# An antibody Fv on the helices of an acyl carrier protein

The target was an acyl carrier protein from Acidobacteriota, one of a family of small helical proteins that carry growing acyl chains. The binder was an antibody Fv, a heavy-chain and a light-chain variable domain.

Target sequence: MPPSILDQVRLIASDVFAYQADRIDTTSSPQTIESWDSVQHLNLVLALEDRFQVQLSPEDIERMQTIGDIANLLATKLKTISG

Starting binder, both chains: VH: QVQLPESGPRLVKPSETLSLTCSVSGESISSRGRGYTWIRQHPGKGLEWIGNILSFGFADYSPSLKTRLTISIDTSKNQFYLRLNSATAADTAVYYCARDSFFRPGKKKYERAIEVWGQGTTVTVSS VL: DIVMTQSPLSLPVTPGEPASISCRSSQSLVDSYGILLLDWYLQKPGQSPQLLIYLSSNRASGVPDRFSGSGSGTYFTLKISRVEAEDVGVYYCMQNLRVPLTFGQGTKVEIK

Numbering ran sequentially along each chain. Structures and outcomes alike were computed, not measured, so every effect on binding described here is a prediction.

The site was mostly helical. Target residues Val39, Leu42, Val45, Leu46 and Ile61 offered greasy surface, Ser38 and Asn43 offered polar partners, and Asp15, Asp37 and Glu49 brought negative charge. In the starting model, heavy-chain Phe56, Phe58 and Phe102 covered much of the greasy part, while heavy-chain Arg32 formed a salt bridge with target Glu49. Each trial altered the best design so far, which I call the baseline.

## Heavy-chain CDR2 and the light-chain loops

Trial 1 carried two mutations: heavy-chain leucine 54 to isoleucine, in CDR2, and light-chain serine 32 to asparagine, in CDR1. The pair outperformed the starting design in silico and became the baseline. Heavy-chain Leu54 had touched target Ser38 and Leu42; Ile54 kept only Ser38. Light-chain Ser32 had made no lasting contact, whereas Asn32 hydrogen-bonded to the backbone of target Asp15 and lay against Ala18. The new polar contact may have helped, but the trial could not separate the two mutations.

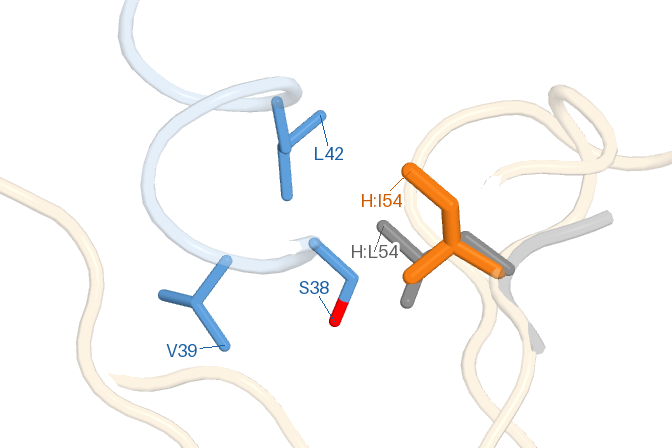
Heavy-chain leucine 54 to isoleucine, old side chain gray and new one orange, near target Ser38, Val39 and Leu42 in blue. Only one of the repeated predictions is pictured each time, with dashes for its possible hydrogen bonds; some don't hold up in repeat predictions, and the text doesn't count them.

Trial 2 changed light-chain arginine 98 to lysine, in CDR3. Predicted affinity was essentially unchanged, and the baseline stood. Neither side chain held a steady contact with the target, and both are positively charged, so a flat result was unsurprising.

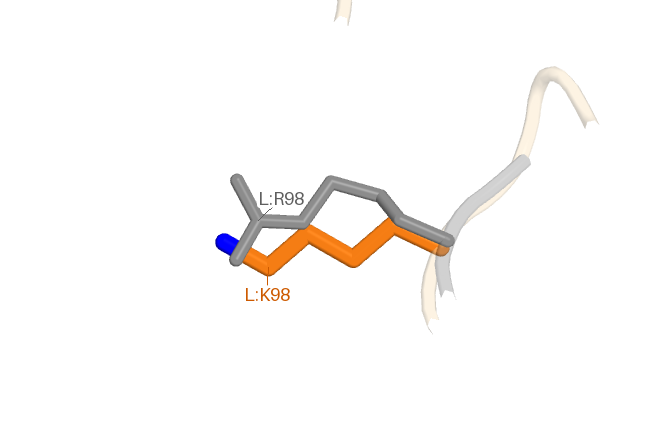
Light-chain arginine 98 to lysine, with no target residue close enough to be drawn.

Trial 3 changed heavy-chain isoleucine 54 back to leucine, leaving light-chain Asn32 in place. In silico it matched the baseline, which was kept. Leu54 regained target Leu42, and neighboring Phe56 exchanged Val45 for His41. Both side chains are greasy and similar in size, which may be why either served. The result also suggests that the gain in trial 1 owed more to light-chain Asn32, though that mutation was never tested alone.

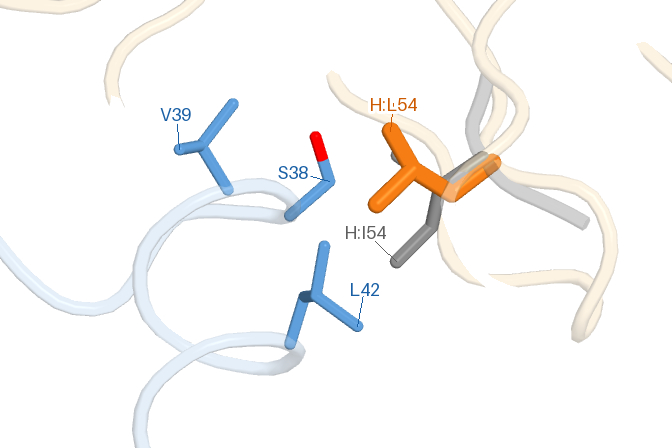
Heavy-chain isoleucine 54 to leucine, near target Ser38, Val39 and Leu42.

## Heavy-chain CDR3 and Asp60

Trial 4 changed heavy-chain lysine 109 to asparagine, in CDR3. The mutation was expected to reduce affinity, and it was dropped. Lys109 had hydrogen-bonded through its side chain to the backbone of target Val16 while resting on Asn43. Asn109 kept Asn43 but lost Val16, perhaps because its side chain is shorter.

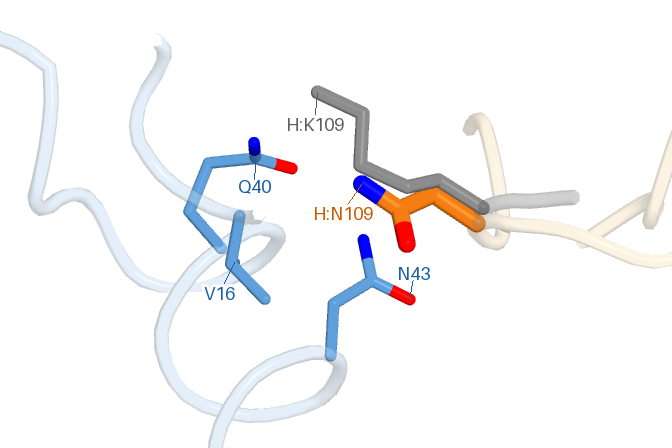
Heavy-chain lysine 109 to asparagine, near target Val16, Gln40 and Asn43.

Trial 5 changed heavy-chain aspartate 60 to leucine, in CDR2. It was predicted to destabilize the complex severely, and the baseline stayed. Asp60 sat uncomfortably near target Asp37, a like charge, yet it hydrogen-bonded to both the side chain and the backbone of Ser38. The model of the leucine version was too uncertain to read contacts from. Leucine cannot make those side-chain hydrogen bonds, and their loss probably outweighed any relief from repulsion.

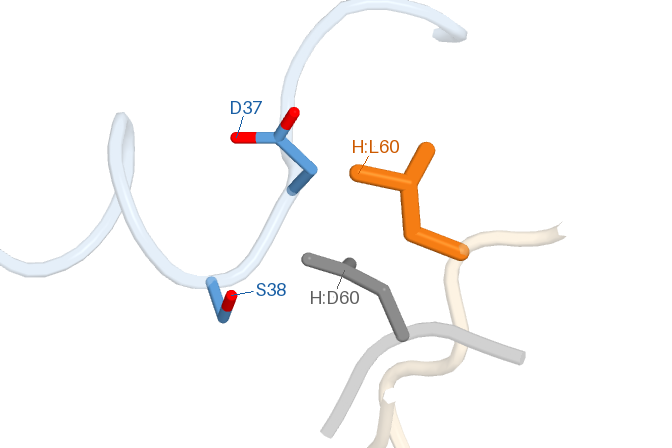
Heavy-chain aspartate 60 to leucine, near target Asp37 and Ser38.

Trial 6 paired heavy-chain tyrosine 110 to glutamate, in CDR3, with light-chain tyrosine 33 to glutamate, in CDR1. The double mutant performed level with the baseline in silico and was not carried forward. Heavy-chain Glu110 kept its backbone hydrogen bond to target Asn43 and its contact with Leu46. Light-chain Tyr33 had hydrogen-bonded to target Asp15; Glu33, an acid facing an acid, did not. Heavy-chain Lys108 formed a salt bridge with Asp15 instead, which may have made up the difference.

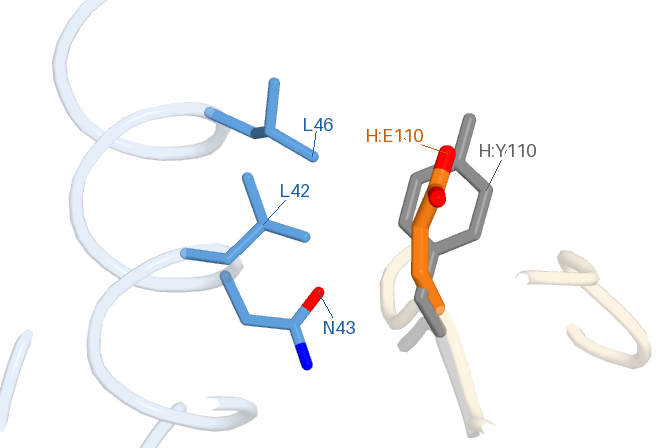
Heavy-chain tyrosine 110 to glutamate, near target Leu42, Asn43 and Leu46.

Trial 7 paired heavy-chain lysine 109 to leucine with heavy-chain tyrosine 110 to aspartate. Predicted affinity decreased sharply, and both were discarded. Leu109 gained greasy contact with target Leu42 and Leu46, and its backbone bonded to Asn43, but the lysine's bond to Val16 was gone. Asp110 lost the contacts Tyr110 had made with Asn43 and Leu46, keeping only a faint touch on Val39. The lost polar bond fits the decline seen with Asn109, though here the blame may be shared.

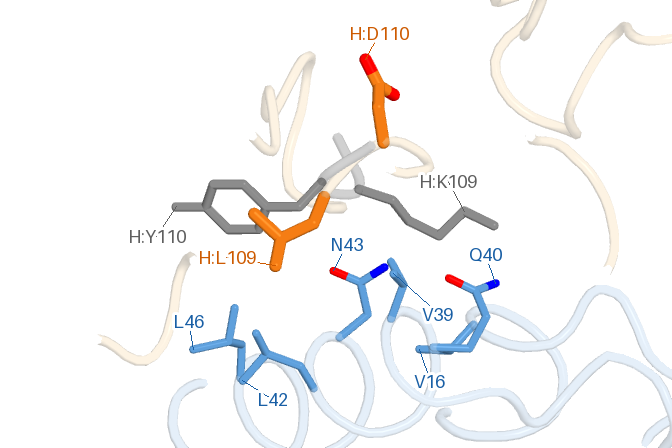
Heavy-chain lysine 109 to leucine and tyrosine 110 to aspartate, near target Val16, Val39, Gln40, Leu42, Asn43 and Leu46.

## Phe56 and heavy-chain CDR1

Trial 8 paired heavy-chain phenylalanine 56 to tryptophan, in CDR2, with heavy-chain tyrosine 110 to leucine. The result was a tie with the baseline in silico, so neither mutation was kept. Trp56 still covered target Leu42 and Ile61, trading Val45 for His41. Leu110 kept the backbone bond to Asn43 and the contact with Leu46, and added Leu42. Large greasy side chains were replaced by other greasy ones, which may explain the small effect.

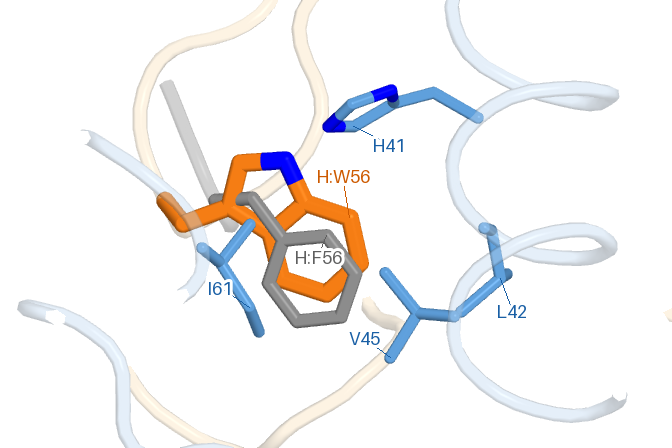
Heavy-chain phenylalanine 56 to tryptophan, near target His41, Leu42, Val45 and Ile61.

Trial 9 changed heavy-chain glycine 33 to leucine, in CDR1. It outperformed the baseline in silico and became the new one. Gly33, with no side chain to offer, had only grazed target Leu42; Leu33 lay firmly against it. Greasy surface meeting greasy surface is the likely reason.

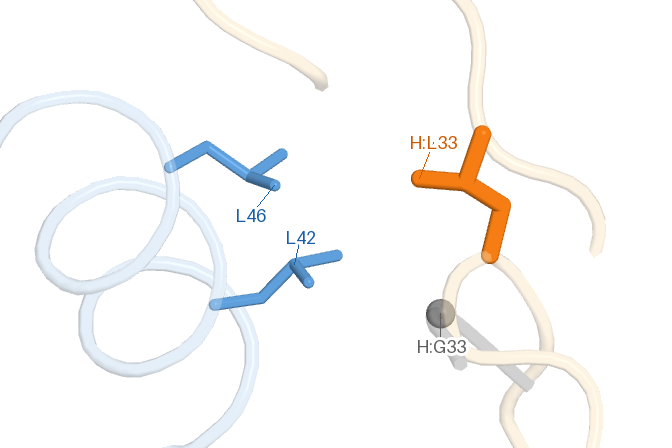
Heavy-chain glycine 33 to leucine, near target Leu42 and Leu46.

Trial 10 combined four mutations: heavy-chain arginine 32 to asparagine, leucine 33 to tryptophan and lysine 109 to tryptophan, with light-chain arginine 98 to serine. The combination underperformed badly in silico and was dropped. The binder shifted on the target. Arg32's salt bridge with Glu49 and Lys109's bond to Val16 both disappeared, while Trp33 touched Leu42, Pro58 and Ile61. Losing two polar anchors probably hurt, but with four changes no single one can be blamed.

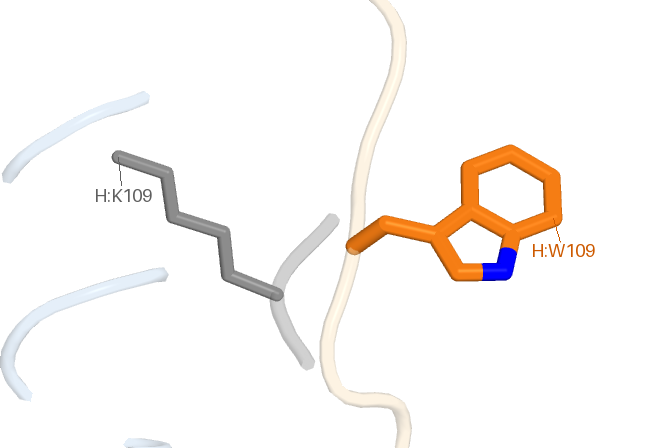
Heavy-chain lysine 109 to tryptophan, the old binder laid onto the new pose, with no target residue close enough to be drawn.

## Across CDR3 and CDR2 of the heavy chain

Trial 11 paired heavy-chain tyrosine 110 to glutamate with heavy-chain arginine 112 to lysine. The pair was predicted to destabilize the complex, and the baseline stood. Glu110 kept its backbone bond to target Asn43 but exchanged Leu46 for Leu42. Lys112 still touched Val39, as Arg112 had, while nearby Phe102 let go of Val39. These contacts do not show which mutation was responsible.

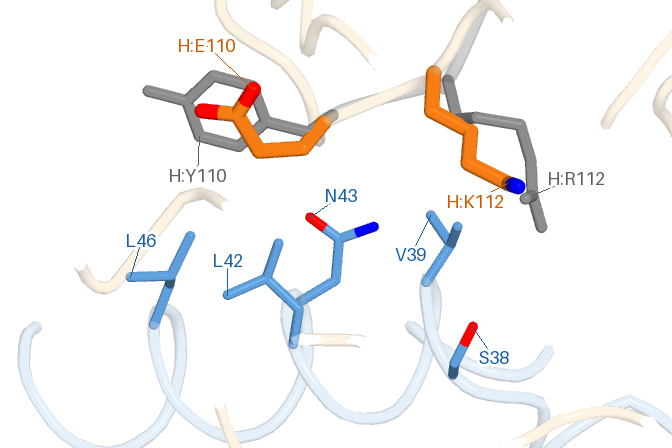
Heavy-chain tyrosine 110 to glutamate and arginine 112 to lysine, near target Ser38, Val39, Leu42, Asn43 and Leu46.

Trial 12 paired heavy-chain phenylalanine 58 to tryptophan, in CDR2, with heavy-chain tyrosine 110 to glycine. The pair was expected to reduce affinity greatly, and it was discarded. Trp58 kept target Pro30, Trp36, Ser38 and His41 but lost Asp37. Gly110 kept its backbone bond to Asn43 but, lacking a side chain, gave up Leu46. The bulkier ring, the missing side chain or both may have contributed.

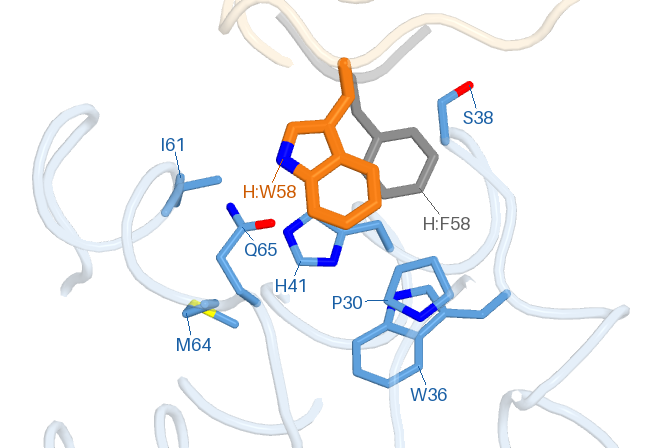
Heavy-chain phenylalanine 58 to tryptophan, with target Pro30, Trp36, Ser38 and His41 among the residues drawn.

Trial 13 changed heavy-chain asparagine 52 to leucine, in CDR2. Predicted affinity decreased, and the baseline stayed. Asn52 had hydrogen-bonded to target Ser38; Leu52, which has no polar group in its side chain, only brushed it. Leu33 also lost Leu42. A new salt bridge between heavy-chain Arg112 and target Asp37 evidently did not compensate.

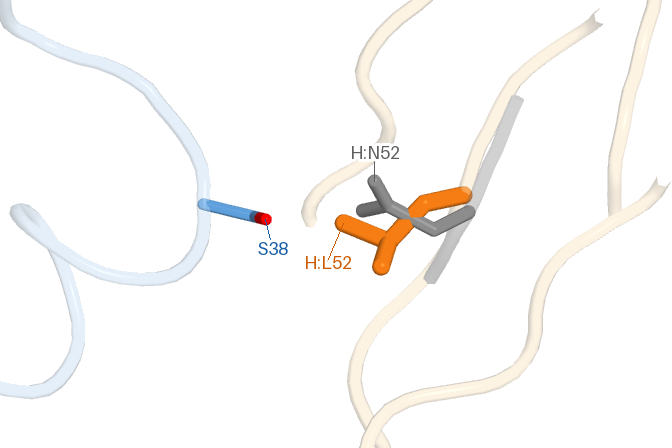
Heavy-chain asparagine 52 to leucine, near target Ser38.

## Three heavy-chain loops at once

Trial 14 combined four heavy-chain mutations: tyrosine 36 to tryptophan in CDR1, isoleucine 54 to leucine in CDR2, and tyrosine 110 to glutamate and glutamate 111 to tyrosine in CDR3. Together they were predicted to stabilize the complex, and all four entered the baseline. Leu54 regained target Leu42, and light-chain Tyr33 settled against Asp15. Glu110 kept its backbone bond to Asn43 but lost Leu46. Neither Trp36 nor Tyr111 held a steady contact. The contacts do not clearly explain the gain, and it cannot be assigned to any one mutation.

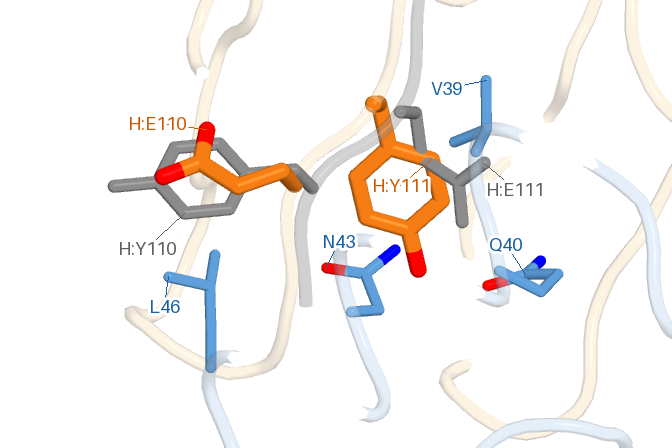
Heavy-chain tyrosine 110 to glutamate and glutamate 111 to tyrosine, near target Val39, Gln40, Asn43 and Leu46.

Trial 15 changed heavy-chain asparagine 52 to tyrosine. It underperformed by a wide margin in silico and was dropped. Tyr52 lay against target Ser38 and Val39, but the hydrogen bond to Ser38 was gone, as it had been with leucine. Leu54 also lost Leu42, and Phe58 lost Trp36. The larger side chain may have disturbed its neighbors.

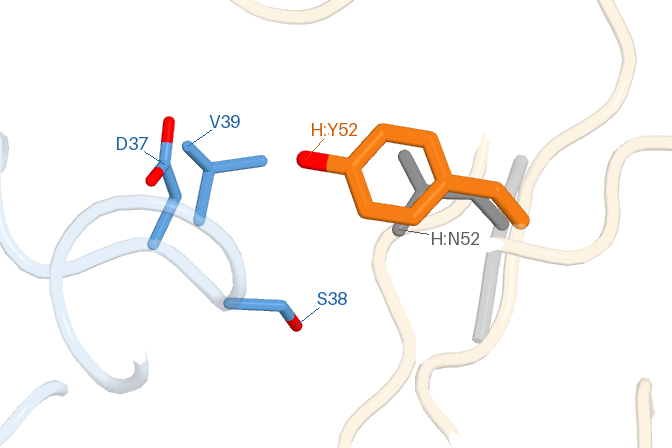
Heavy-chain asparagine 52 to tyrosine, near target Asp37, Ser38 and Val39.

## Heavy-chain Arg112 and light-chain Tyr33

Trial 16 changed heavy-chain arginine 112 to lysine, this time alone. Predicted affinity decreased sharply, and the baseline held. Arg112 had rested on target Val39; Lys112 found no steady contact, and light-chain Tyr33 lost its packing against Asp15. Lysine preserves the positive charge, so charge alone evidently did not make it a substitute.

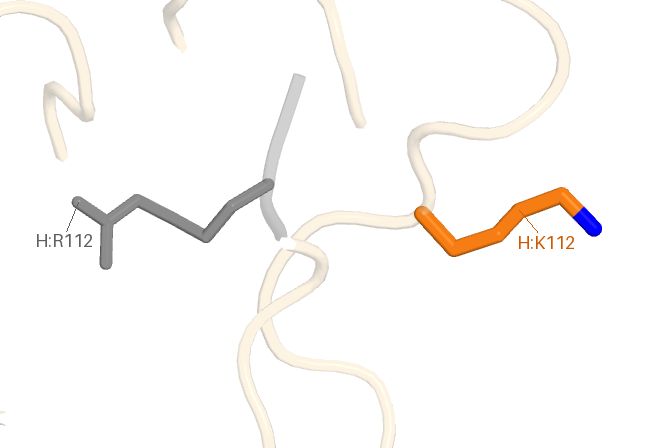
Heavy-chain arginine 112 to lysine, the old binder laid onto the new pose, with no target residue close enough to be drawn.

Trial 17 paired heavy-chain arginine 112 to lysine with light-chain tyrosine 33 to phenylalanine. The pair was predicted to destabilize the complex strongly, and it was not kept. Light-chain Phe33, without tyrosine's hydroxyl, lost target Asp15 altogether, and heavy-chain Lys109 lost its bond to Val16. Since the lysine at 112 had already done great harm alone, the share due to Phe33 stays unknown.

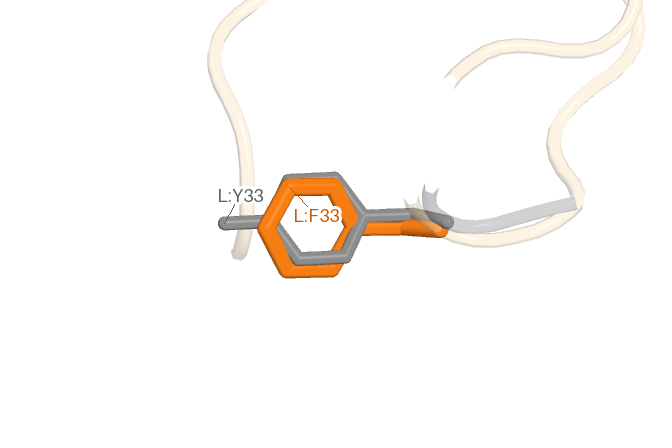
Light-chain tyrosine 33 to phenylalanine, the old binder laid onto the new pose, with no target residue close enough to be drawn.

The overall best was therefore the design from trial 14, with predicted affinity far above the start. It differed at heavy-chain Leu33, Trp36, Glu110 and Tyr111 and at light-chain Asn32; heavy-chain position 54 had returned to leucine.

Final binder, both chains: VH: QVQLPESGPRLVKPSETLSLTCSVSGESISSRLRGWTWIRQHPGKGLEWIGNILSFGFADYSPSLKTRLTISIDTSKNQFYLRLNSATAADTAVYYCARDSFFRPGKKKEYRAIEVWGQGTTVTVSS VL: DIVMTQSPLSLPVTPGEPASISCRSSQSLVDNYGILLLDWYLQKPGQSPQLLIYLSSNRASGVPDRFSGSGSGTYFTLKISRVEAEDVGVYYCMQNLRVPLTFGQGTKVEIK

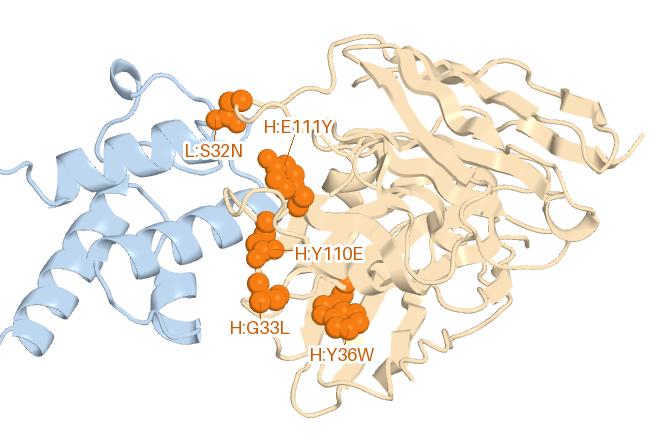
The whole final complex, target pale blue and binder pale orange, with the side chains that differ from the start as orange spheres.

## What this target wants from a binder

The predictions favor a greasy center with exact polar contacts around it. Over target Leu42, they favor leucine at heavy-chain 33 over glycine, and leucine or isoleucine equally at 54. Phe56 belongs to the same patch; tryptophan seemed tolerable there, though it was tried only alongside another mutation. Phe58 is best kept, with the caution that its tryptophan variant was also tested in company.

Around Ser38, the predictions favor small, polar Asn52 and acidic Asp60. Leucine failed to replace either, and tyrosine did worse still at 52. Lys109 should stay for its bond to the Val16 backbone, which asparagine, leucine and tryptophan all lost, although only asparagine was tested alone. Arg112 should stay arginine, since lysine fell short every time.

Other positions are less settled. Heavy-chain Arg32 looks valuable for its salt bridge with Glu49, but it was changed only within a group. Position 110 bonds to Asn43 through its own backbone, and glutamate there appeared in better, level and worse combinations. On the light chain, Asn32 is a promising partner for Asp15, Tyr33 is reasonable to keep, and position 98 can be arginine or lysine.

What to avoid, on these predictions, is trading a polar anchor for greasy bulk, or assuming that a matching charge makes a matching side chain.